Designing a Miniprotein Binder for Region 4 of Sigma-70

A site that mixes charged and nonpolar groups poses a double chemical problem: a binder must cover the nonpolar surface while finding partners for the charges it takes out of water. The largely helical site considered here, in region 4 of a Bacillota sigma-70 protein, is of this kind, with arginines and lysines lying among aliphatic and aromatic side chains. All structures and effects described below are predictions from modelling, and none has been tested by experiment.

Target sequence: MTGEERKAKVHWLMRYRIAENRIERMKAEQERWRQRATSITQRPTYFQYRGKSDQEKMTKEERRRNAMAPVIIRGGRGLSMEDIVAEIEALDHDIQDMVDRALQLRRDIGQAIKALADDREQLVLYYKYCDGLYLEEICVKMGYSYQHLCRIHNRALISLKMSNDE

Starting binder, 78 residues: SVRRRARKIERAILDAADEDPIELDMRLDELLMRAPDSPLVRELVREARKLYKTDPRELRRFVREQVERIAEAFEDDD

Folding the sequences together gives this model.
Amino acid sequence: MTGEERKAKVHWLMRYRIAENRIERMKAEQERWRQRATSITQRPTYFQYRGKSDQEKMTKEERRRNAMAPVIIRGGRGLSMEDIVAEIEALDHDIQDMVDRALQLRRDIGQAIKALADDREQLVLYYKYCDGLYLEEICVKMGYSYQHLCRIHNRALISLKMSNDE
Amino acid sequence: SVRRRARKIERAILDAADEDPIELDMRLDELLMRAPDSPLVRELVREARKLYKTDPRELRRFVREQVERIAEAFEDDD
């Protein structure tokens, strides 16, 4: 098996973990948008009193709290609550699309793994490419040396038949 | 040469780290599978994964240093 062929098979097997990582990143981005919405709605309201809103008269705690308040993004052509909600909804759509793709990838990869004749080869590939375990973790789980695990993984790659992709 | 290959490997690791943690994982696994008995390669893989999450600036320095040490070790074996 050529180095190029090996690399292609590894990348093909990694497609599920790549999709899962993209989902995780999109969910993290969506959470950041939700935090922006929460910060805008939970921002403390300050009002000025005659003779009390002077910074010289504010307590140290009041100044600290005011300095720690989230900076409001400009209202002109900046972000509105409507813009934030639209982005969250767009990410929901993109996340669902990627979840659907990830499920298809896992099914295709799982079928290719099940076609291997050796149960150890199946389990190694399943741990690495479906469960996302590092080689060190697989060694511990299966009681293998690194050399033995790498040998099984290489035999599995040689035997693996990649399905056609769309 | 060993040093040219080492520099190529270093660049590939750092480029992968800048793009995607999955690409980094694939590159590190590739190294480990080619030299599973090398303590220097095992250390590279273990520490790079840790530093990627905790200190990405230190990751760059560490990878450069460790790849150089690995290259020196392979030159001495040959």
């Amino acid at each position: 098996m050529t180095g190029e062929e090996r690399k292609a098979k590894v990348h093909w097997l990694m497609r599920y973990r790549i999709a899962e990582n993209r989902i995780e990143r999109m969910k993290a981005e969506q959470e950041r948008w939700r935090q922006r919405a929460t910060s805008i709605t939970q921002r403390p309201t300050y009002f000025q009193y005659r003779g009390k809103s002077d910074q010289e008269k504010m307590t140290k705690e009041e100044r600290r709290r005011n300095a720690m308040a989230p900076v409001i993004i400009r209202g002109g052509r900046g972000l509105s609550m409507e813009d934030i909600v639209a982005e969250i909804e767009a990410l929901d759509h993109d996340i669902q699309d990627m979840v659907d793709r990830a499920l298809q990838l896992r099914r295709d990869i799982g079928q290719a793994i099940k076609a291997l004749a050796d149960d150890r080869e199946q389990l190694v590939l399943y741990y690495k490419y479906c469960d996302g375990l590092y080689l060190e973790e697989i060694c511990v789980k299966m009681g293998y040396s690194y050399q033995h695990l790498c040998r099984i993984h290489n035999r599995a790659l040689i035997s693996l038949k990649m399905s056609n992709d769309e | 040469s060993v040093r040219r290959r080492a520099r190529k490997i270093e660049r590939a690791i750092l480029d992968a780290a800048d793009e995607d943690p999955i690409e980094l994982d694939m590159r590190l696994d590739e190294l480990l599978m080619r030299a599973p008995d090398s303590p220097l390669v095992r250390e590279l893989v273990r520490e790079a994964r840790k530093l990627y999450k905790t200190d990405p600036r230190e990751l760059r320095r560490f990878v450069r240093e460790q790849v150089e040490r690995i290259a020196e070790a392979f030159e001495d074996d040959d």

The starting binder presents mainly its second helix to the target, assisted by the flanking loops and the third helix. Each candidate is made from the running best, initially this design, and compared with it. Substitutions are always in the binder.

Once p.Arg49Met is made, the predicted interaction with the target is undermined. Arg49, in the third helix, rests against target Tyr134, and with methionine the binder cannot be placed reliably. Methionine keeps a long, flexible chain but lacks the charged guanidinium group, which may be what suits the tyrosine and its polar surroundings.

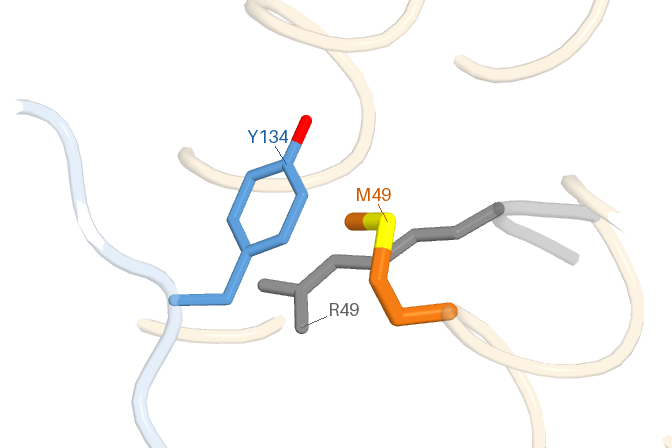
The p.Arg49Met substitution beside target Tyr134, with the old side chain gray, the new one orange and target residues blue. Dashes in these pictures mark polar contacts in a single prediction; the discussion ignores those that don't recur across predictions.

The substitution p.Leu32Lys, within the binding region, strongly disfavors predicted binding. Leu32, in the second helix, nestles against target Leu135 and Tyr146, whereas the variant has no dependable binding arrangement. Burying a charge between these side chains probably costs hydration that nothing repays.

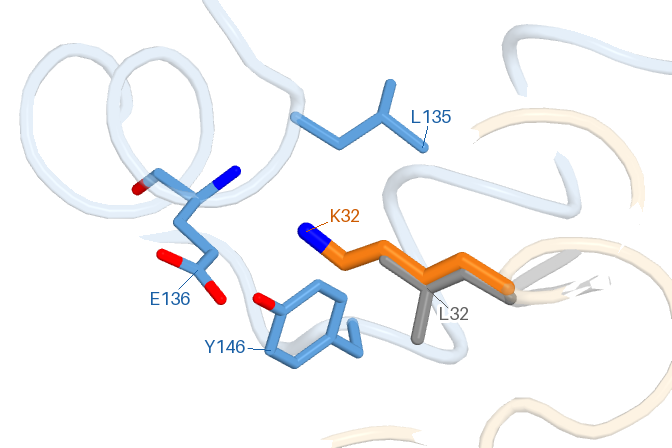
The p.Leu32Lys variant laid onto the earlier pose, near target Leu135, Glu136 and Tyr146.

Predicted affinity following p.Ile22Gln/p.Arg46Leu is roughly maintained. Ile22, early in the second helix, touches target Arg17, Ile18 and Asn21; glutamine keeps these contacts and adds Met14. In the third helix, Leu46 lies against target Glu136, which Arg46 only grazed, and binder Arg49 forms a salt bridge to that glutamate. However, binder Asp25 loses its bridge to target Arg17. Gains and losses may cancel, and the starting design remains the running best.

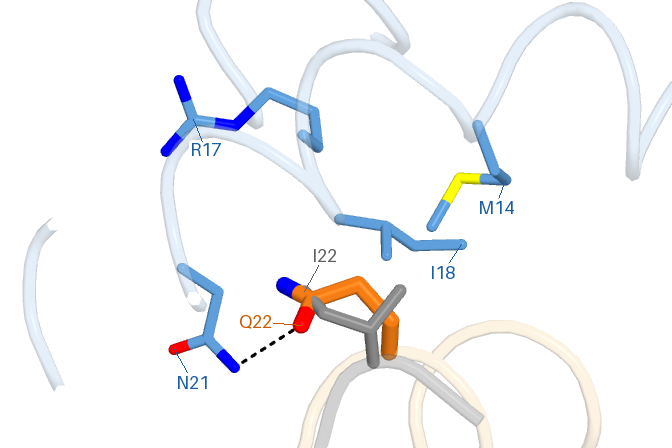
The p.Ile22Gln substitution among target Met14, Arg17, Ile18 and Asn21.

With p.Ile22Phe/p.Met33Glu/p.Asp37Phe/p.Leu51Gly, the modelled interaction is weakened, and its geometry becomes uncertain. The candidate enlarges residue 22, puts a charge where Met33 met target Leu135, Cys150 and His153, and removes the loop side chain of Asp37, which hydrogen-bonded to target Gln147. Leu51 has no steady target contact, but glycine could loosen its helix. The loss cannot be assigned to any one change.

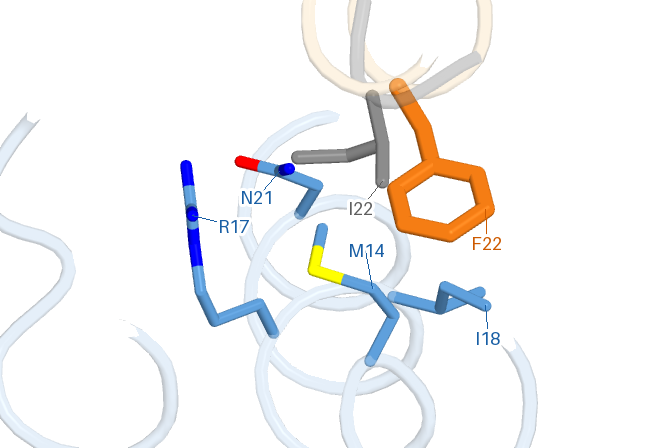
The p.Ile22Phe substitution with target Met14, Arg17, Ile18 and Asn21.

The combination p.Ile22Ala/p.Leu32Phe/p.Asp37Glu/p.Arg49Phe greatly disfavors computed binding, leaving no trustworthy model of the complex. Alanine offers less surface to target Ile18, phenylalanine demands more room beside Leu135 and Tyr146, glutamate lengthens the reach toward Gln147, and Tyr134 loses its arginine neighbor. Even changes that conserve chemical class can alter fit, although their separate effects are unresolved here.

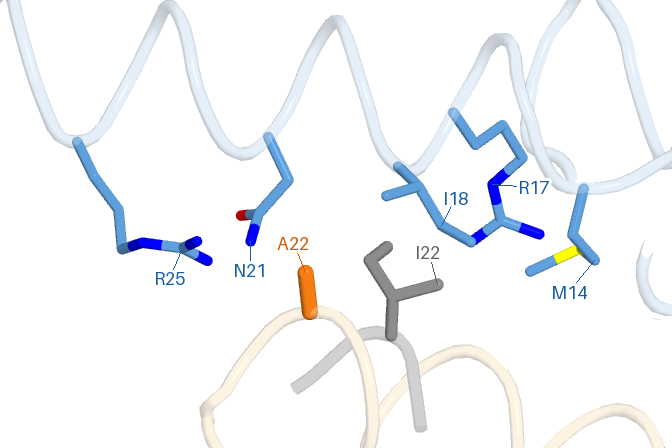
The p.Ile22Ala substitution, with the variant laid onto the earlier pose, near target Arg17, Ile18 and Asn21.

Following p.Pro56Lys, predicted affinity increases, and this candidate becomes the running best. Position 56, in the fourth helix, has no steady contact with the target as either residue, so contacts do not explain the gain. An indirect effect on the binder's fold or charge is possible.

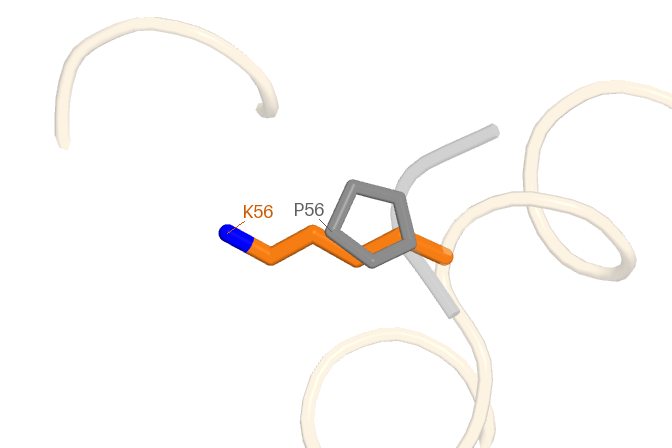
The p.Pro56Lys substitution, with no target residue close enough to be drawn.

Once p.Asp25Ala is made, the predicted interaction is severely undermined. Asp25, in the second helix, forms a salt bridge with target Arg17 and lies against Tyr134; with alanine, no reliable pose emerges. Since alanine generally suits helices, the likelier cause is removal of a carboxylate facing a basic part of the target.

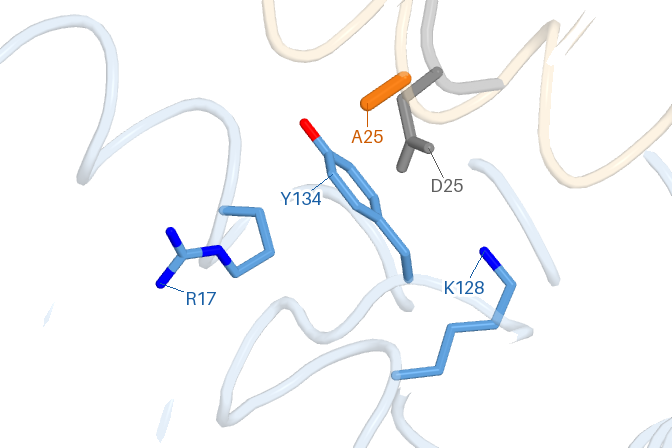
The p.Asp25Ala substitution near target Arg17, Lys128 and Tyr134.

Within the binding region, p.Asp25Gln/p.Glu30Asp/p.Arg49Leu/p.Lys53Gly strongly disfavors predicted binding, and the binder's placement is unresolved. Glutamine can hydrogen-bond but cannot replace the charge pairing of Asp25 with target Arg17, while leucine replaces the arginine beside Tyr134. Glu30 and Lys53 had only brushed target Lys7 and Tyr134, respectively. The result agrees with the single substitutions at 25 and 49 without showing which change dominates.

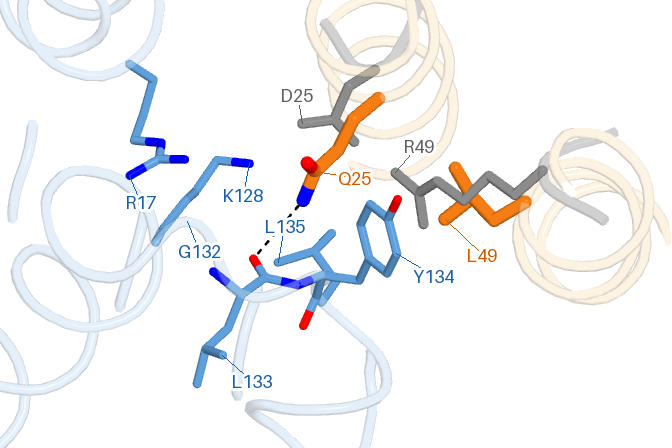
The p.Asp25Gln and p.Arg49Leu substitutions near target Arg17, Lys128, Tyr134 and Leu135.

Computed affinity rises following p.Met33Phe/p.Gln66Asn, and both changes are carried forward. Phe33, in the second helix, retains the methionine's contacts with target Leu135, Cys150 and His153 and also reaches Arg6. Binder Asp25 gains a salt bridge to Lys128, while binder Pro36 moves from Tyr146 to Cys150. A broad, rigid ring plausibly fills this patch better. Position 66, in the fourth helix, has no steady target contact before or after, but its contribution cannot be excluded.

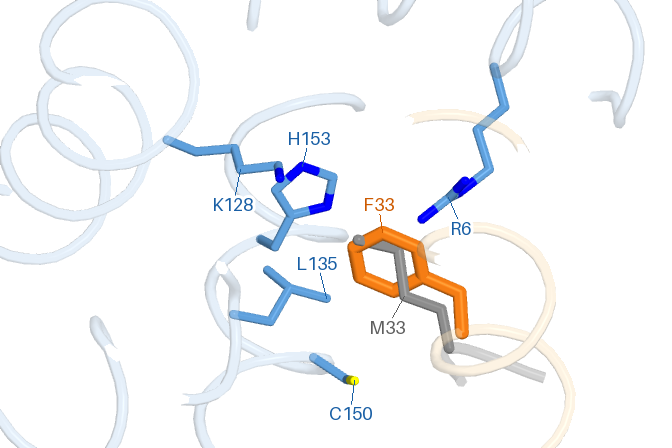
The p.Met33Phe substitution among target Arg6, Leu135, Cys150 and His153.

When p.Ile22Pro/p.Phe62Tyr is introduced, the predicted interaction is weakened. Pro22 touches target His11, Met14 and Ile18, instead of Arg17, Ile18 and Asn21. Binder Met26 gains Val10 and Pro36 returns from Cys150 to Tyr146, but Asp25 loses its bridge to Arg17 and Phe33 loses Arg6. This shift may account for the decline. Residue 62, in the fourth helix, stays clear of the target, yet either substitution could be responsible.

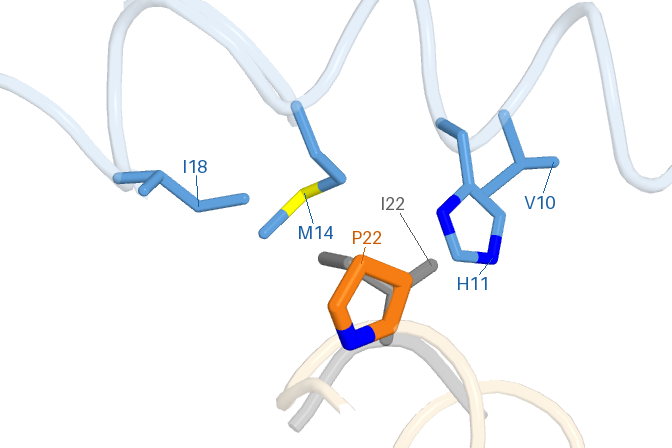
The p.Ile22Pro substitution, with the old binder laid onto the new pose, near target Val10, His11, Met14 and Ile18.

The pair p.Ile22Gly/p.Asp29Ala heavily disfavors modelled binding, and the binder adopts a different pose. Gly22 gives up the isoleucine's contacts and merely skims target Val10, Met14 and Lys128. Ala29 still touches target Leu135 but cannot form the salt bridge that Asp29 made with Lys128. Removing two points of attachment together probably frees the second helix to move.

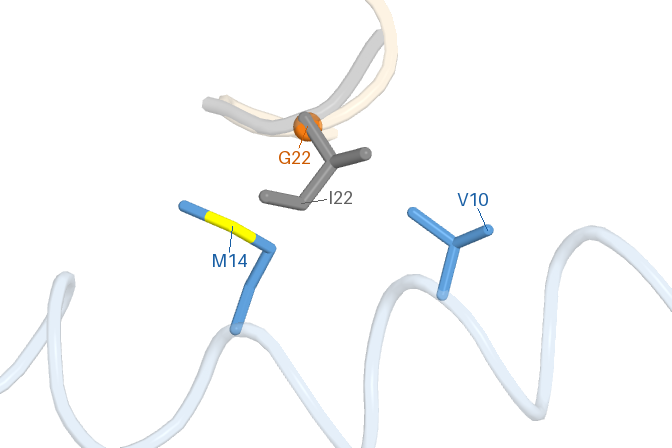
The p.Ile22Gly substitution, with the old binder laid onto the new pose, near target Val10 and Met14.

Predicted affinity following p.Phe33Glu falls sharply. Glutamate forms a salt bridge with target Arg6 but abandons Leu135, Cys150 and His153. Elsewhere, binder Asp25, Pro36 and Arg46 lose their links to Lys128, Cys150 and Glu136, respectively. A new ion pair appears to be poor compensation for uncovering this patch.

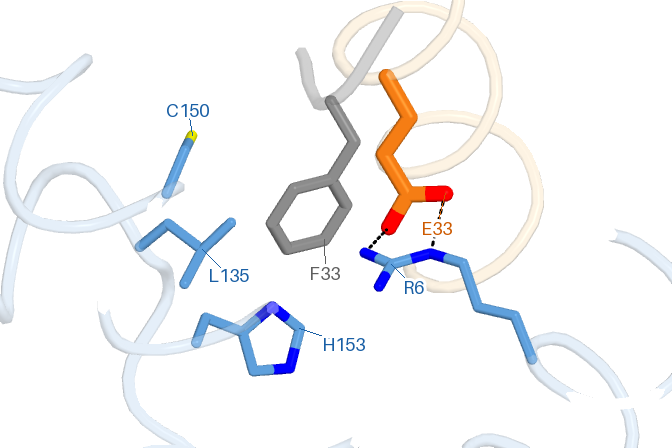
The p.Phe33Glu substitution with target Arg6, Leu135, Cys150 and His153.

Once p.Pro36Asn/p.Arg46Lys is made, the computed interaction is greatly undermined, with no well-defined complex. In the running best, Pro36 lies against target Cys150 and Arg46 forms a salt bridge with Glu136. Asparagine may relax a loop that proline held in shape, and lysine keeps the charge but has a shorter reach and different hydrogen-bonding geometry. Either could contribute.

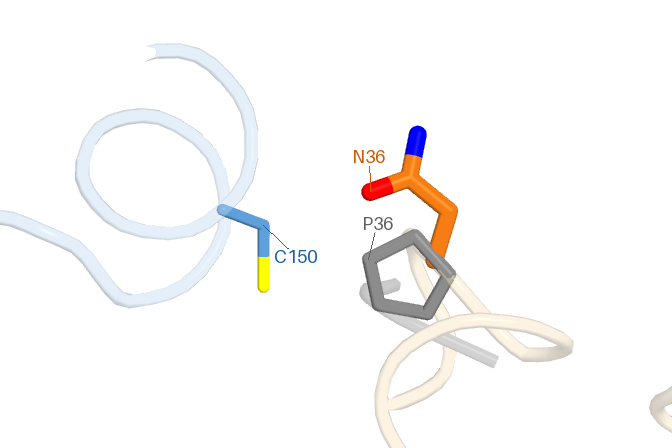
The p.Pro36Asn substitution beside target Cys150.

Within the binding region, p.Phe33Tyr strongly disfavors predicted binding. Tyrosine keeps target Arg6 and reaches Asn154 but loses Leu135, Cys150 and His153. Binder Pro36 also leaves Cys150, although Ile22 gains Met14 and Met26 gains Val10. The added hydroxyl, which needs both space and a hydrogen-bond partner, seems to displace the ring from its seat.

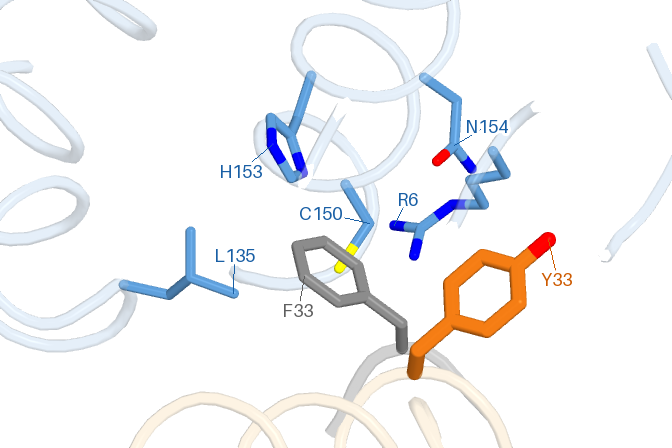
The p.Phe33Tyr substitution among target Arg6, Leu135, Cys150, His153 and Asn154.

Expected affinity drops steeply following p.Asp20Thr/p.Glu30Val, and the binder has no convincing placement. Threonine removes the salt bridge from Asp20, in the loop before the second helix, to target Arg25, while valine replaces a glutamate in slight contact with Lys7. Losing two negative charges near a basic surface may matter, as may valine's weak preference for helices.

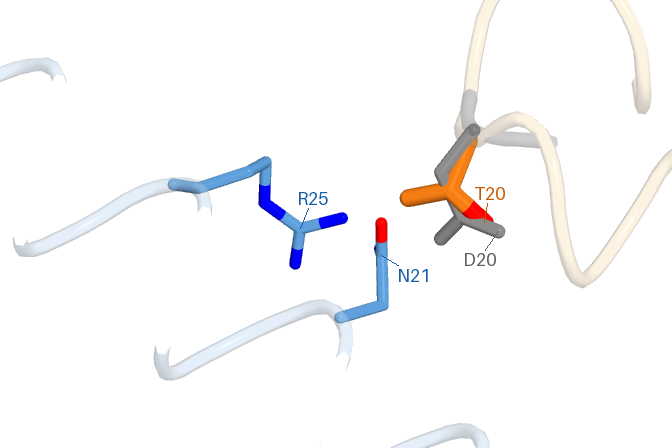
The p.Asp20Thr substitution, with the variant laid onto the earlier pose, near target Asn21 and Arg25.

With p.Asp20Asn/p.Ile22Pro/p.Pro39Lys/p.Lys53Asn, the predicted interaction is strengthened, and all four changes enter the running best. Asn20 only grazes target Asn21 and Arg25, so the salt bridge there is dispensable in this setting. Pro22 now keeps the isoleucine's contacts with Arg17, Ile18 and Asn21, unlike in the earlier proline candidate; its ring may suit the start of a helix. In the third helix, position 39 remains away from the target and position 53 loses its slight contact with Tyr134. Binder Met26 gains Val10, while Arg49 comes near the like-charged Lys128. These contacts do not clearly explain the gain, and no single substitution can be credited.

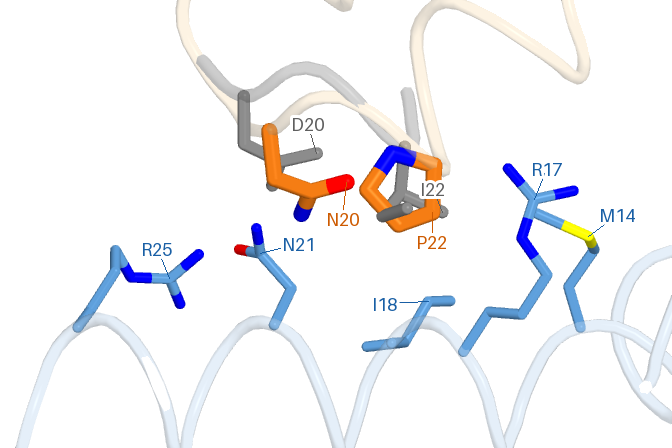
The p.Asp20Asn and p.Ile22Pro substitutions near target Arg17, Ile18, Asn21 and Arg25.

The substitution p.Leu44Phe has an essentially neutral influence on predicted binding and is not retained. Neither side chain, in the third helix, contacts the target steadily, and the binder seems to accommodate the larger one.

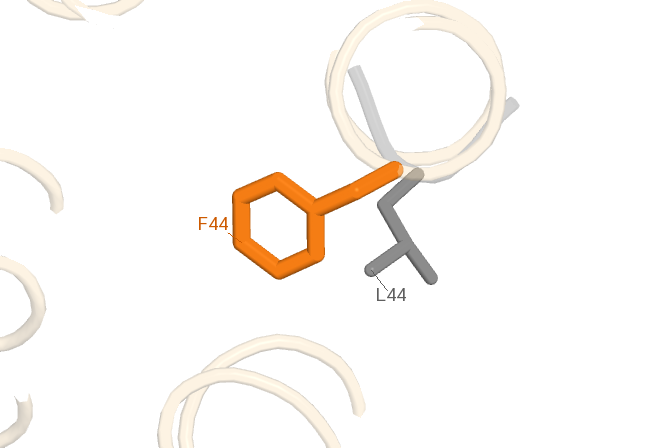
The p.Leu44Phe substitution, with no target residue near enough to be shown.

Modelled affinity following p.Met26Asn/p.Phe33Asn/p.Asp37Leu/p.Arg42Leu decreases greatly, and no reliable arrangement is found. Small polar side chains replace Met26, which covered target Val10, His11 and Met14, and Phe33, which covered the patch around Leu135. Leu37 cannot reproduce the side-chain hydrogen bond to Gln147, and Leu42 replaces an arginine lying against Tyr146. The chemistry is reversed at four contacts, so the loss is probably shared.

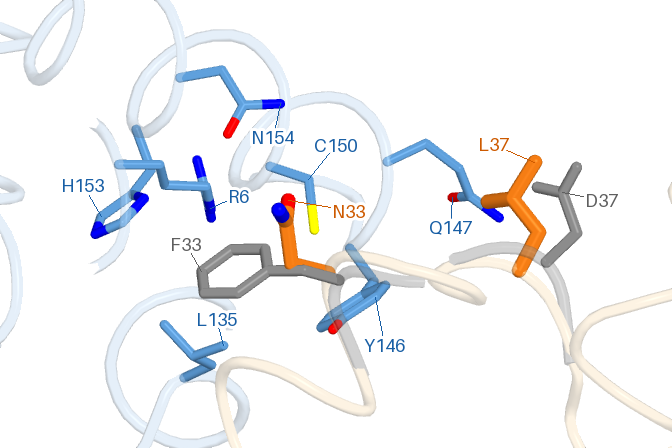
The p.Phe33Asn and p.Asp37Leu substitutions, with the variant laid onto the earlier pose, near target Leu135, Gln147, Cys150 and His153.

The best design overall carries p.Asp20Asn/p.Ile22Pro/p.Met33Phe/p.Pro39Lys/p.Lys53Asn/p.Pro56Lys/p.Gln66Asn. Its interface is modelled with confidence, and its predicted binding is far better than that of the starting design.

Final sequence: SVRRRARKIERAILDAADENPPELDMRLDELLFRAPDSKLVRELVREARKLYNTDKRELRRFVRENVERIAEAFEDDD

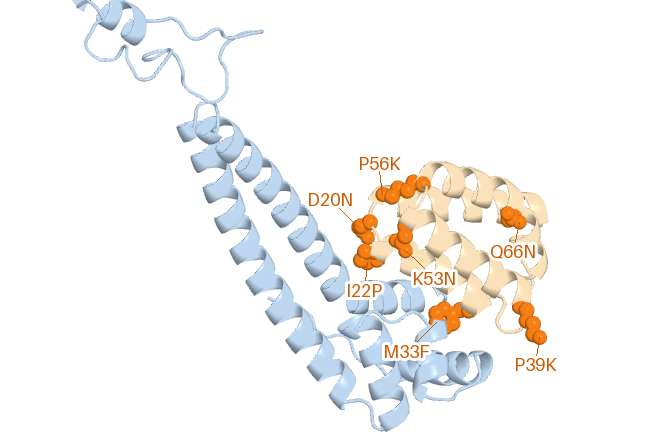
The final complex, with the target pale blue, the binder pale orange and side chains that differ from the start as orange spheres.

For this target, the predictions favor a second helix that combines fitted nonpolar side chains with well-placed carboxylates. Binder Leu32 lies against target Leu135 and Tyr146, and Phe33 covers Arg6, Leu135, Cys150 and His153. Asp25 pairs with Arg17 and Lys128, and Arg49, from the third helix, is preferred beside Tyr134 despite the nearby positive charge. Single substitutions support these four positions most directly.

Evidence for the remaining contacts comes from the structures and from combined changes. It favors Met26 against target Val10, His11 and Met14, Asp29 paired with Lys128, Pro36 and Asp37 hydrogen-bonded to Gln147, Arg42 against Tyr146, and Arg46 paired with Glu136. Position 22 can be isoleucine, glutamine or proline, depending on the accompanying changes, with contact to Arg17, Ile18 and Asn21 preserved in the favored designs. The predictions argue against a charge at 32 or 33, a hydroxyl on the ring at 33, loss of the carboxylate at 25, and a nonpolar replacement at 49.